# Fitting a helical minibinder to an AraC-type domain

The target was an AraC-type arabinose-binding/dimerisation domain-containing protein from Actinomycetes, possibly just one domain of it: MAQERSEQQALSEGSEVHSEPGQSPEVVTAGAVDQGRDAGTTGATATRVPLTDRAASRGGKPGAAAVLDGPRVKVVSFEFAAGDVLADHAARHPVLIQVIRGRVDFTLPDGPIELGPGELLHLEPMLRHAVRAIEPTTLTVTMLLPEA

The starting design was a minibinder of 70 residues: DKLRELWAYFLQFQKDMESIERVYKIFKEMLKNLEEEYKKRGRYKEDIEEVKRYIKYLEKLLKEVEEEEQ

Co-folded model of the target and the binder:
Amino acid sequence: MAQERSEQQALSEGSEVHSEPGQSPEVVTAGAVDQGRDAGTTGATATRVPLTDRAASRGGKPGAAAVLDGPRVKVVSFEFAAGDVLADHAARHPVLIQVIRGRVDFTLPDGPIELGPGELLHLEPMLRHAVRAIEPTTLTVTMLLPEA
Amino acid sequence: DKLRELWAYFLQFQKDMESIERVYKIFKEMLKNLEEEYKKRGRYKEDIEEVKRYIKYLEKLLKEVEEEEQ
């Protein structure tokens, strides 16, 4: 008999504080400081972002780290131990999901699919999903945000 | 970096107004506590700025959801 788990319960469980080593994004290029700005034409920077081992799994839940956090794009890296679960949830904006290493069962409304390296999963806004790691897994969620 | 870990986890749970409001209250309380500590000891200025950005984003989400549900 399956017990349903509300997003509110998951939020309560996720508010526990986790301790982990962090690593900041590295700016690997920056544009000319004195360049003017044109509408829609330029970015000034490129940023290298390490994705693996950014947070530690704890208590059956993956560790989470915001590895890139910008106005138009946010990337979270998750570290799952085998069997860890990220409970049923939904985002209000489109997301791209990639497995960097490992393998997960990805639960969608029509049933689970398996996701591994070399694959990209695109989710439309509000599509409910949950993730269970089959083996130790690094998984990224890239959130695509509208302009402010 | 525990602030950013909590934020990263929250970004996954945006189903409805109630969920977003719960997280909003958490970060509002956190801001209050950080500002009190800053007043006493001058600590956590960068965390205060970060939490203010989170709160601004949450307020935007709340407005979007409210408009959709009305």
């Amino acid at each position: 008999m399956a017990q349903e788990r509300s997003e509110q319960q998951a939020l309560s469980e996720g508010s526990e504080v986790h301790s982990e080593p962090g690593q900041s994004p590295e700016v690997v290029t920056a544009g000319a400081v004195d360049q003017g700005r044109d509408a829609g034409t330029t970015g000034a920077t490129a940023t290298r972002v390490p994705l693996t081992d950014r947070a530690a799994s704890r208590g059956g839940k993956p560790g989470a780290a915001a590895v890139l956090d910008g106005p138009r794009v946010k990337v979270v890296s998750f570290e799952f131990a085998a069997g860890d679960v990220l409970a049923d949830h939904a985002a209000r904006h489109p997301v791209l999901i990639q497995v960097i290493r490992g393998r997960v069962d990805f639960t969608l409304p029509d049933g689970p699919i398996e996701l591994g390296p070399g694959e990209l999963l695109h989710l439309e806004p509000m599509l409910r999903h949950a993730v269970r790691a089959i083996e130790p897994t690094t998984l990224t969620v890239t959130m695509l945000l509208p302009e402010a | 970096d525990k602030l950013r870990e909590l934020w990263a986890y929250f970004l996954q749970f945006q189903k409805d107004m109630e969920s977003i409001e719960r997280v909003y209250k958490i970060f509002k309380e956190m801001l209050k506590n950080l500002e009190e500590e800053y007043k006493k000891r001058g600590r956590y200025k960068e965390d205060i700025e970060e939490v203010k950005r989170y709160i601004k984003y949450l307020e935007k989400l709340l407005k979007e959801v409210e408009e959709e549900e009305q």

The site combined target strands, bearing Ala64 to Ala66, Asp69, Val76, Phe78 and Leu86, with a target loop carrying His89, Ala90 and Arg92. The binder faced it mainly with the first of its three helices and the loop that followed.

All structures, and all verdicts on binding, were computed rather than measured. A script chose substitutions in the binder, and each candidate was compared with the template, meaning the best design up to that point.

## The first helix and its adjoining loop

The first candidate had valine in place of Gln12, a first-helix residue that lay against target Phe78 and His89. The predicted effect on binding was favorable, and this became the template. In a shifted pose, valine kept both neighbors and added target Val76 and Val141, while binder Tyr9 reached Phe78 and binder Leu11 reached Val76. Valine's particular shape probably suited this largely nonpolar patch.

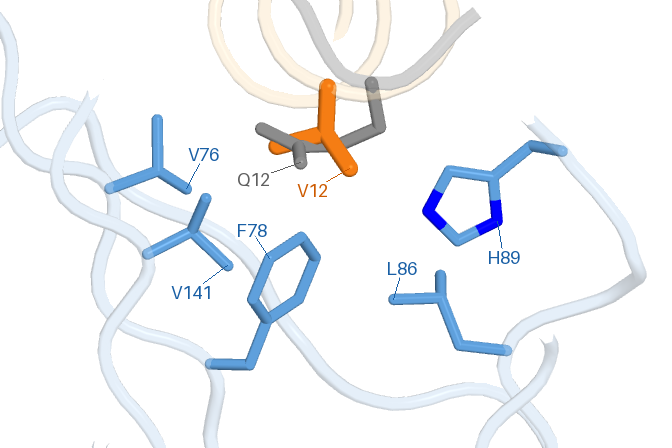
Valine (orange) in place of Gln12 (gray), with target Val76, Phe78, Leu86, His89 and Val141 in blue. Each close-up shows one of several predicted models, with close polar atoms joined by dashes; a bond that most other predictions lack is treated as absent in the text.

Next came glutamine in place of Tyr9, which rested on target Ala64, Phe78 and Leu86 and hydrogen-bonded to the backbone of target Pro62. This greatly weakened predicted binding, and the binder could not be placed reliably. Glutamine can form hydrogen bonds too, but presumably could not replace the ring's broad surface.

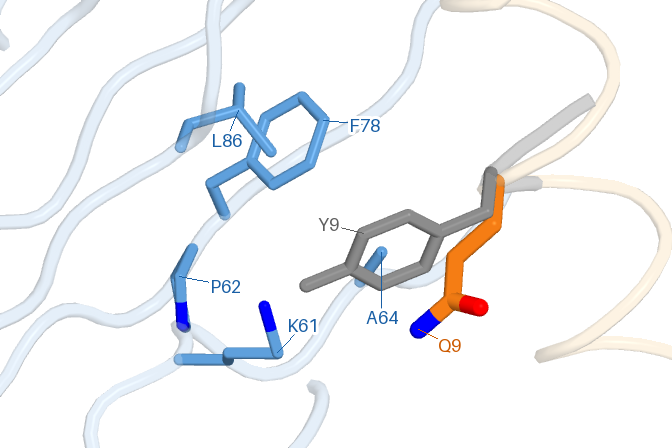
Glutamine in place of Tyr9, near target Pro62, Ala64, Phe78 and Leu86.

In the binder's loop, tyrosine went in place of Lys15, which touched target Ala90, made a backbone hydrogen bond to target Arg92 and sat near the likewise positive target Arg128. As a result, computed affinity roughly held, and the template kept lysine. Tyrosine preserved the Ala90 and Arg92 contacts and added target Met126. Removing the charge repulsion was apparently not enough to help.

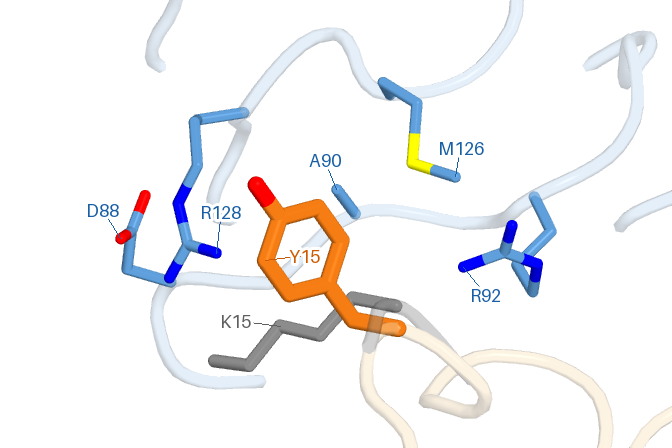
Tyrosine in place of Lys15, with target Ala90, Arg92, Met126 and Arg128.

## The helix face along the target's strands

Another candidate carried alanine in place of Leu11, whose side chain nestled against target Lys74, Val76 and Met143. The model reported severely impaired binding, with no dependable arrangement of the complex. Alanine was probably too short to cover the surface leucine had buried.

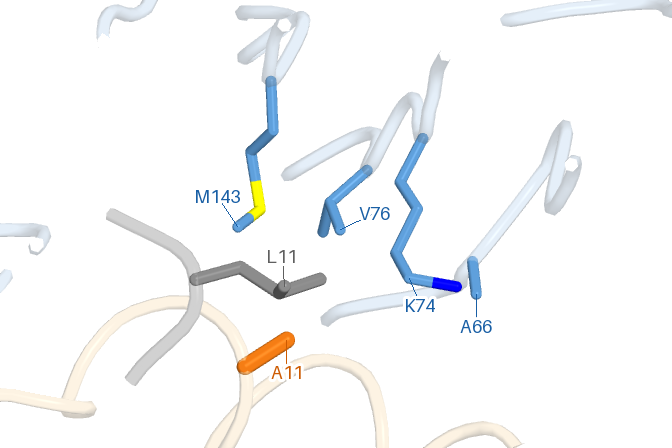
Alanine in place of Leu11, beside target Lys74, Val76 and Met143.

Aspartate in place of Ala8 arrived together with isoleucine in place of Val12. The alanine had sat against target Ala64, Ala65, Ala66 and Val76, and the valine against target Val76, Phe78, His89 and Val141. The computed effect on binding was strongly unfavorable, and no convincing pose emerged. Burying a charge at position 8 could be costly, but this pair could not show which substitution was responsible.

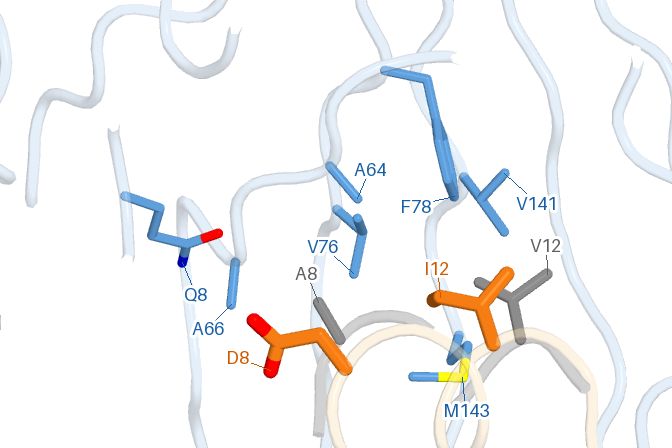
Aspartate in place of Ala8 and isoleucine in place of Val12, with target Ala64, Ala66, Val76, Phe78 and Val141.

Tyrosine in place of Val12 put a ring where valine had met target Val76, Phe78, His89 and Val141. It left predicted binding about unchanged, so valine stayed. Tyrosine traded Val76 for target Leu86, made a backbone hydrogen bond to His89 and hydrogen-bonded to target His129. Elsewhere, binder Lys15 gained target Met126 and binder Val65 lost target Arg92. The gains and losses may have cancelled.

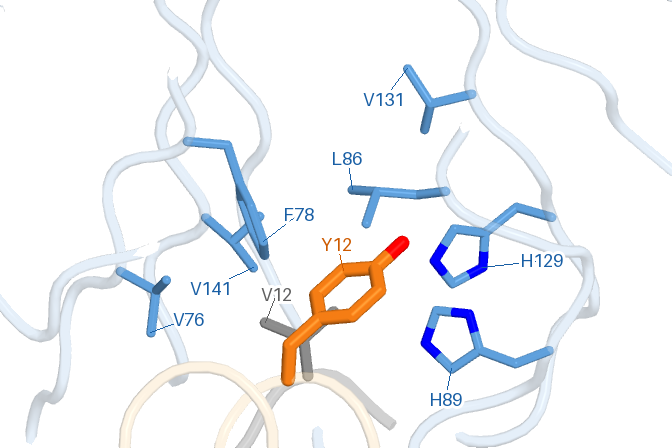
Tyrosine in place of Val12, among target Phe78, Leu86, His89, His129 and Val141.

Isoleucine in place of Val12 was then tried alone at the same patch. Expected affinity fell sharply as a result, and the binder's position became uncertain. This substitution could therefore have accounted for the earlier pair's result. Because the larger tyrosine was tolerated, shape seemed a likelier cause than size.

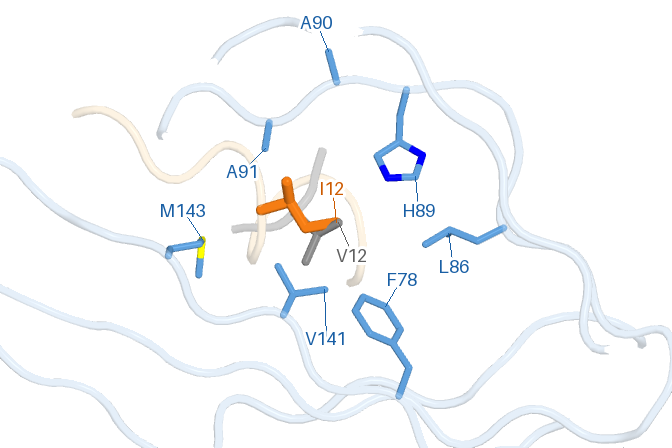
Isoleucine in place of Val12, with target Phe78, His89, Val141 and Met143.

The next candidate combined lysine in place of Trp7, which hydrogen-bonded to target Asp69, with serine in place of Lys60, a third-helix residue that only grazed target Ala148. The model indicated much poorer binding and offered no trustworthy pose. Losing the tryptophan was the more plausible cause, though the two substitutions were not separated.

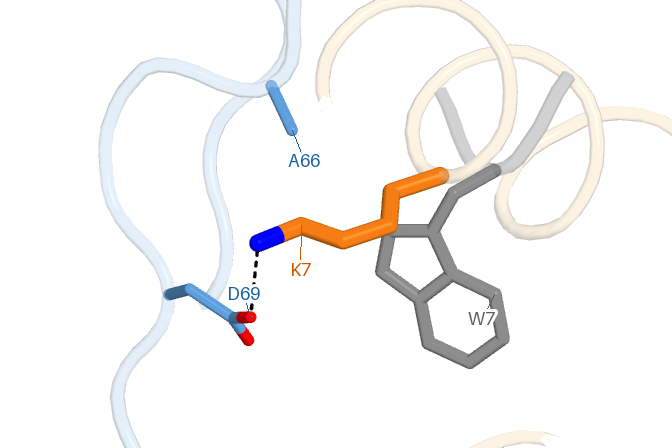
Lysine in place of Trp7, near target Ala66 and Asp69.

Phenylalanine in place of Val12 again altered the contact with target Val76, Phe78, His89 and Val141. Its predicted effect on binding was unfavorable. The pose moved, and the ring exchanged Val76 for target Leu86 as tyrosine had, but without tyrosine's hydrogen bonds. Those bonds may have been what offset the cost of fitting a ring here.

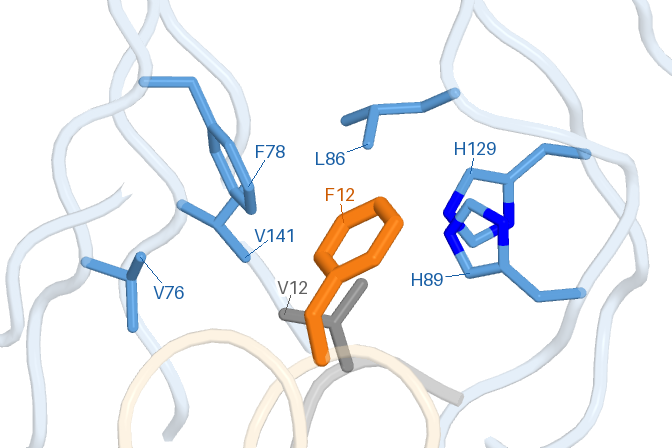
Phenylalanine in place of Val12, among target Val76, Phe78, Leu86, His89 and Val141.

Arginine went in place of Ala8, whose methyl group lay on target Ala64 to Ala66 and Val76. It drastically weakened modelled binding, leaving no credible placement. The helix probably ran too close to the strands here to admit a long, charged side chain.

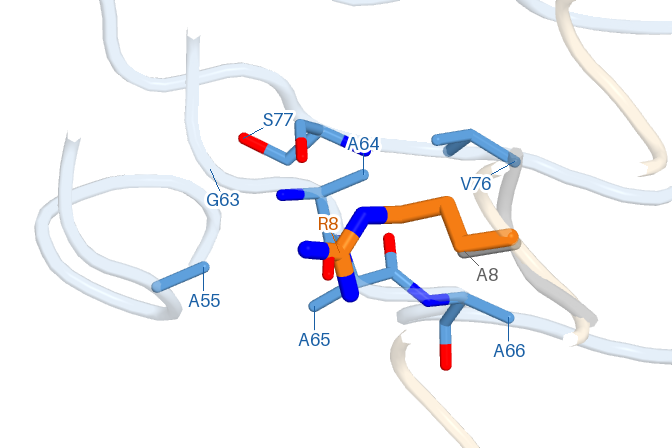
Arginine in place of Ala8, overlaid on the template's pose, with target Ala64, Ala65, Ala66 and Val76.

## The binder's loop and the helices around it

Glycine in place of Lys15 removed the side chain beside target Ala90 and Arg128. As a result, predicted affinity increased, and this candidate became the template. The binder repositioned, and the backbones of glycine and Ala90 formed a hydrogen bond. Binder Asp16 gained a salt bridge to Arg128, while binder Tyr57 and Leu61 met target Leu145 and Arg92, respectively. Since tyrosine had also removed the charge, glycine's backbone freedom was the likelier advantage.

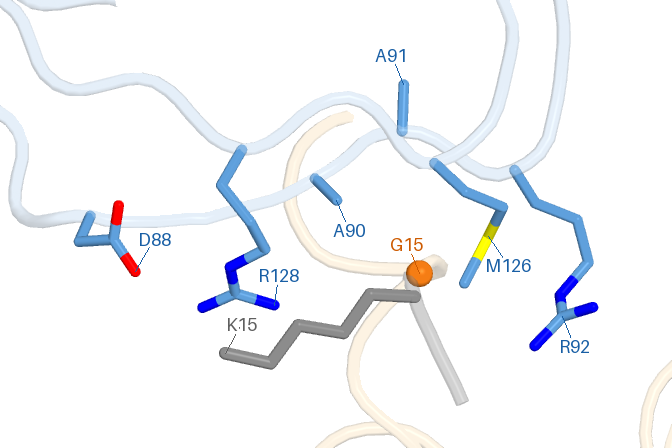
Glycine in place of Lys15, with target Ala90, Arg92 and Arg128.

Leucine in place of Tyr9 followed, replacing the ring that spanned target Pro62, Ala64, Phe78 and Leu86. The model returned impaired binding. In the altered pose leucine reached only Ala64, binder Glu5 lost its hold on that residue, and binder Val12 lost target Val141. Together with the glutamine result, this suggested that neither polarity nor hydrophobicity alone could stand in for tyrosine.

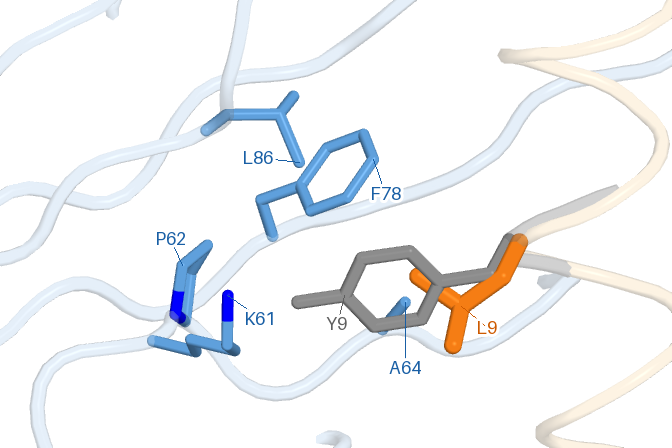
Leucine in place of Tyr9, near target Pro62, Ala64, Phe78 and Leu86.

On the third helix, alanine went in place of Tyr54, which merely brushed target Asp69. The computed effect on binding was unfavorable. Alanine made no lasting target contact, the pose shifted, binder Ala8 lost target Val76, and the binder's loop lost its bonds to target Ala90 and Arg128. The tyrosine may have supported the interface indirectly by bracing the binder.

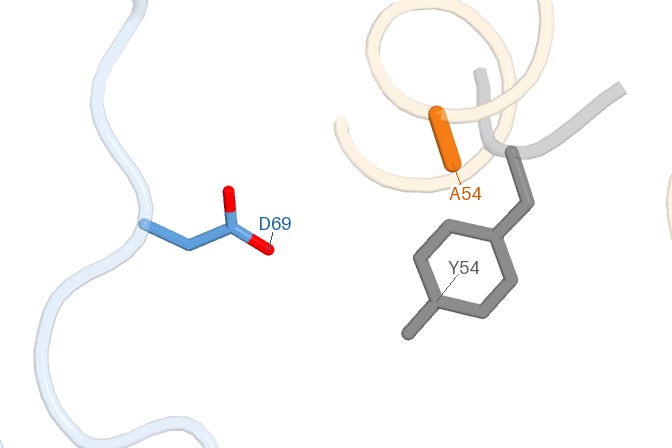
Alanine in place of Tyr54, beside target Asp69.

The second helix received lysine in place of Met17, which had no consistent target partner, and tyrosine in place of Ile20, which scarcely reached target Arg92. The pair strengthened predicted binding, and both entered the template. With the pose adjusted, Tyr20 hydrogen-bonded to Arg92 and binder Glu64 formed a salt bridge with it. Binder Asp16 also met target His89 and bonded to the backbone of target Ala90. These gains may have outweighed the positive charge Lys17 brought near Arg92, but neither substitution could be credited alone.

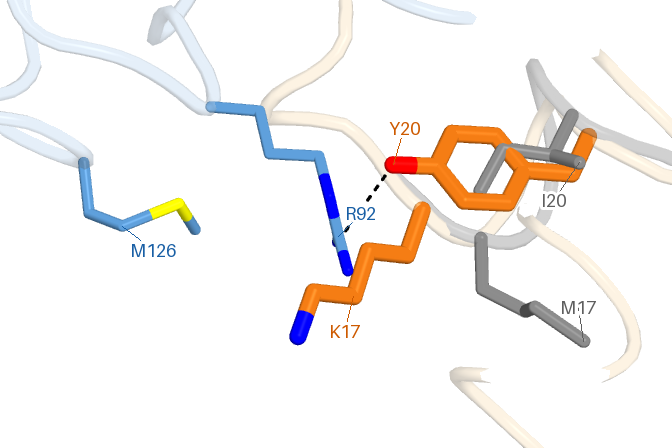
Lysine in place of Met17 and tyrosine in place of Ile20, with the previous binder overlaid on the new pose beside target Arg92 and Met126.

## The rim of the site and beyond

Arginine in place of Trp7 changed the hydrogen-bond partner of target Asp69. Modelled affinity dropped steeply as a result, and no reliable complex formed. A positive charge might seem a natural match for aspartate, but as the earlier lysine candidate had hinted, the flat indole ring apparently mattered more.

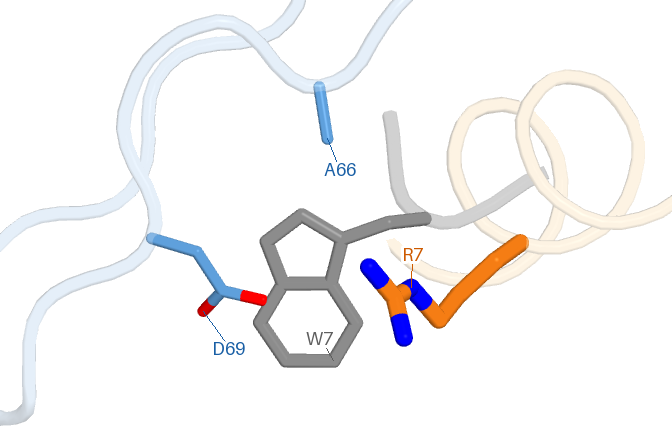
Arginine in place of Trp7, near target Ala66 and Asp69.

Threonine went in place of Tyr44, a loop residue with no persistent target contact. The model predicted greatly impaired binding. Threonine also made no steady contact, and binder Arg53 gained a salt bridge to target Asp69. The contacts did not explain this result.

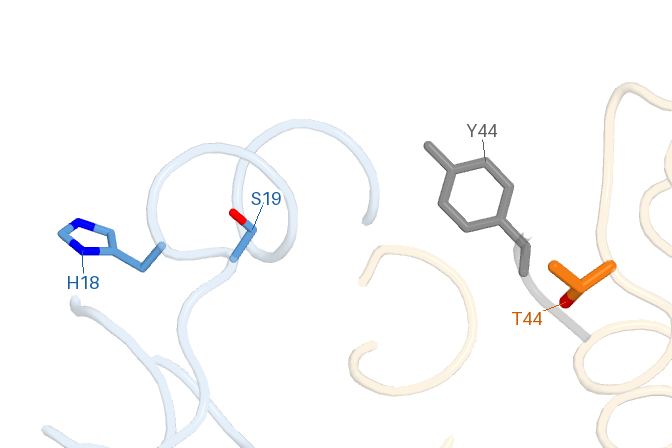
Threonine in place of Tyr44, with target His18 and Ser19.

Phenylalanine in place of Glu5, which hydrogen-bonded to the backbone of target Ala64, was paired with lysine in place of Arg22, a second-helix residue then lacking a steady partner. The predicted effect on binding was unfavorable. Phenylalanine lay against target Ala10 and Ala64, and lysine skimmed target Gln8. Binder Trp7 settled against target Asp69, while binder Val12 lost target Val141. The missing hydrogen bond may have contributed, though neither substitution was tested separately.

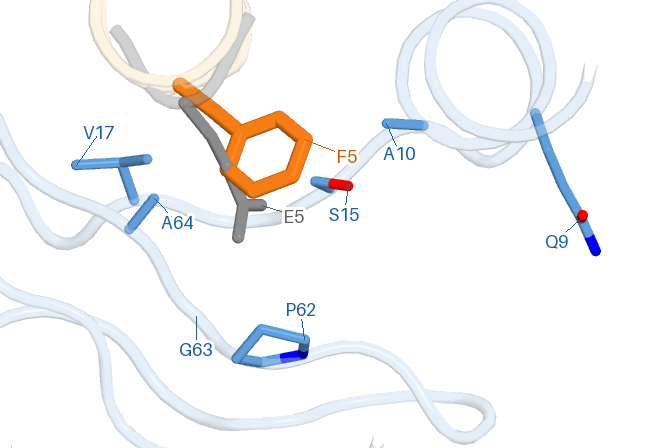
Phenylalanine in place of Glu5, near target Ala10, Pro62 and Ala64.

## The turn beside target Ala90

Proline went in place of Gly15, whose backbone bonded to that of target Ala90. This weakened computed binding by a wide margin. Proline touched Ala90 and target Met126 in a shifted pose, but the backbone bond vanished. Binder Gln14 also lost its packing against target Arg92, and binder Asp16 lost target His89 and Ala90. Proline is rigid and has no amide hydrogen, which probably denied the loop the fit that glycine allowed.

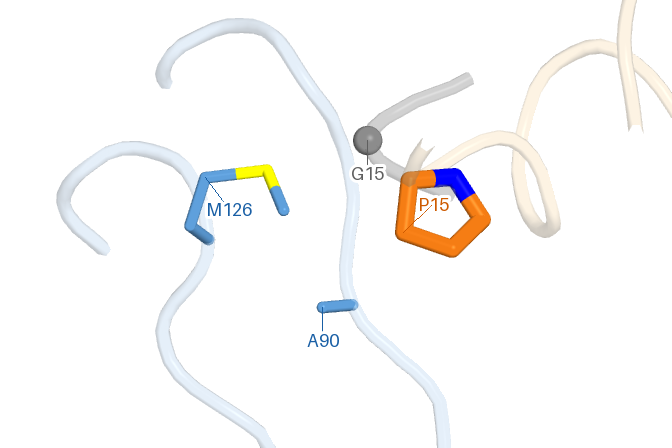
Proline in place of Gly15, with the previous binder overlaid on the new pose beside target Ala90 and Met126.

## What this target wanted

The best design overall carried valine in place of Gln12, glycine in place of Lys15, lysine in place of Met17 and tyrosine in place of Ile20. Its predicted binding ranked far above that of the starting design, and its interface was modelled with confidence.

Its sequence was: DKLRELWAYFLVFQGDKESYERVYKIFKEMLKNLEEEYKKRGRYKEDIEEVKRYIKYLEKLLKEVEEEEQ

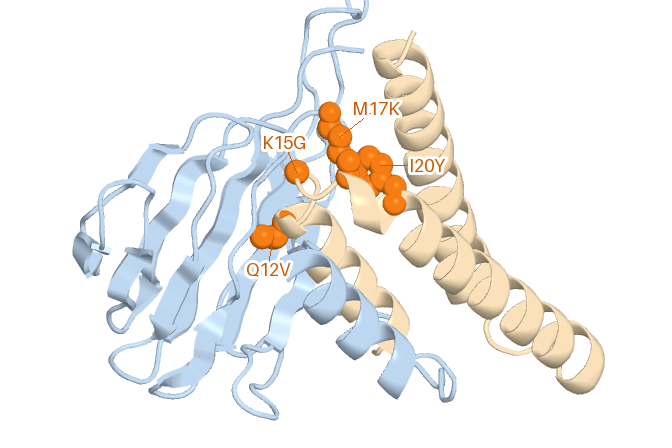
The whole final complex, with the target pale blue, the binder pale orange and side chains that differ from the start as orange spheres.

The predictions favored a first helix fitted closely to the target's strands. On the binder, that meant tryptophan at position 7 facing target Asp69, a small alanine at 8, tyrosine at 9 for both packing and hydrogen bonding, and leucine's nonpolar bulk at 11. Position 12 was selective about shape, with valine favored and tyrosine about equal.

Against the target's loops, the predictions favored a flexible glycine at binder position 15, with binder Asp16 paired to target Arg128. In the best design, binder Tyr20, Glu64 and Glu68 supplied polar and acidic partners for target Arg92.

They argued against arginine at binder positions 7 and 8, glutamine or leucine at 9, alanine at 11, isoleucine or phenylalanine at 12, and proline at 15. They also favored keeping binder Tyr44 and Tyr54, even though these made little or no contact with the target.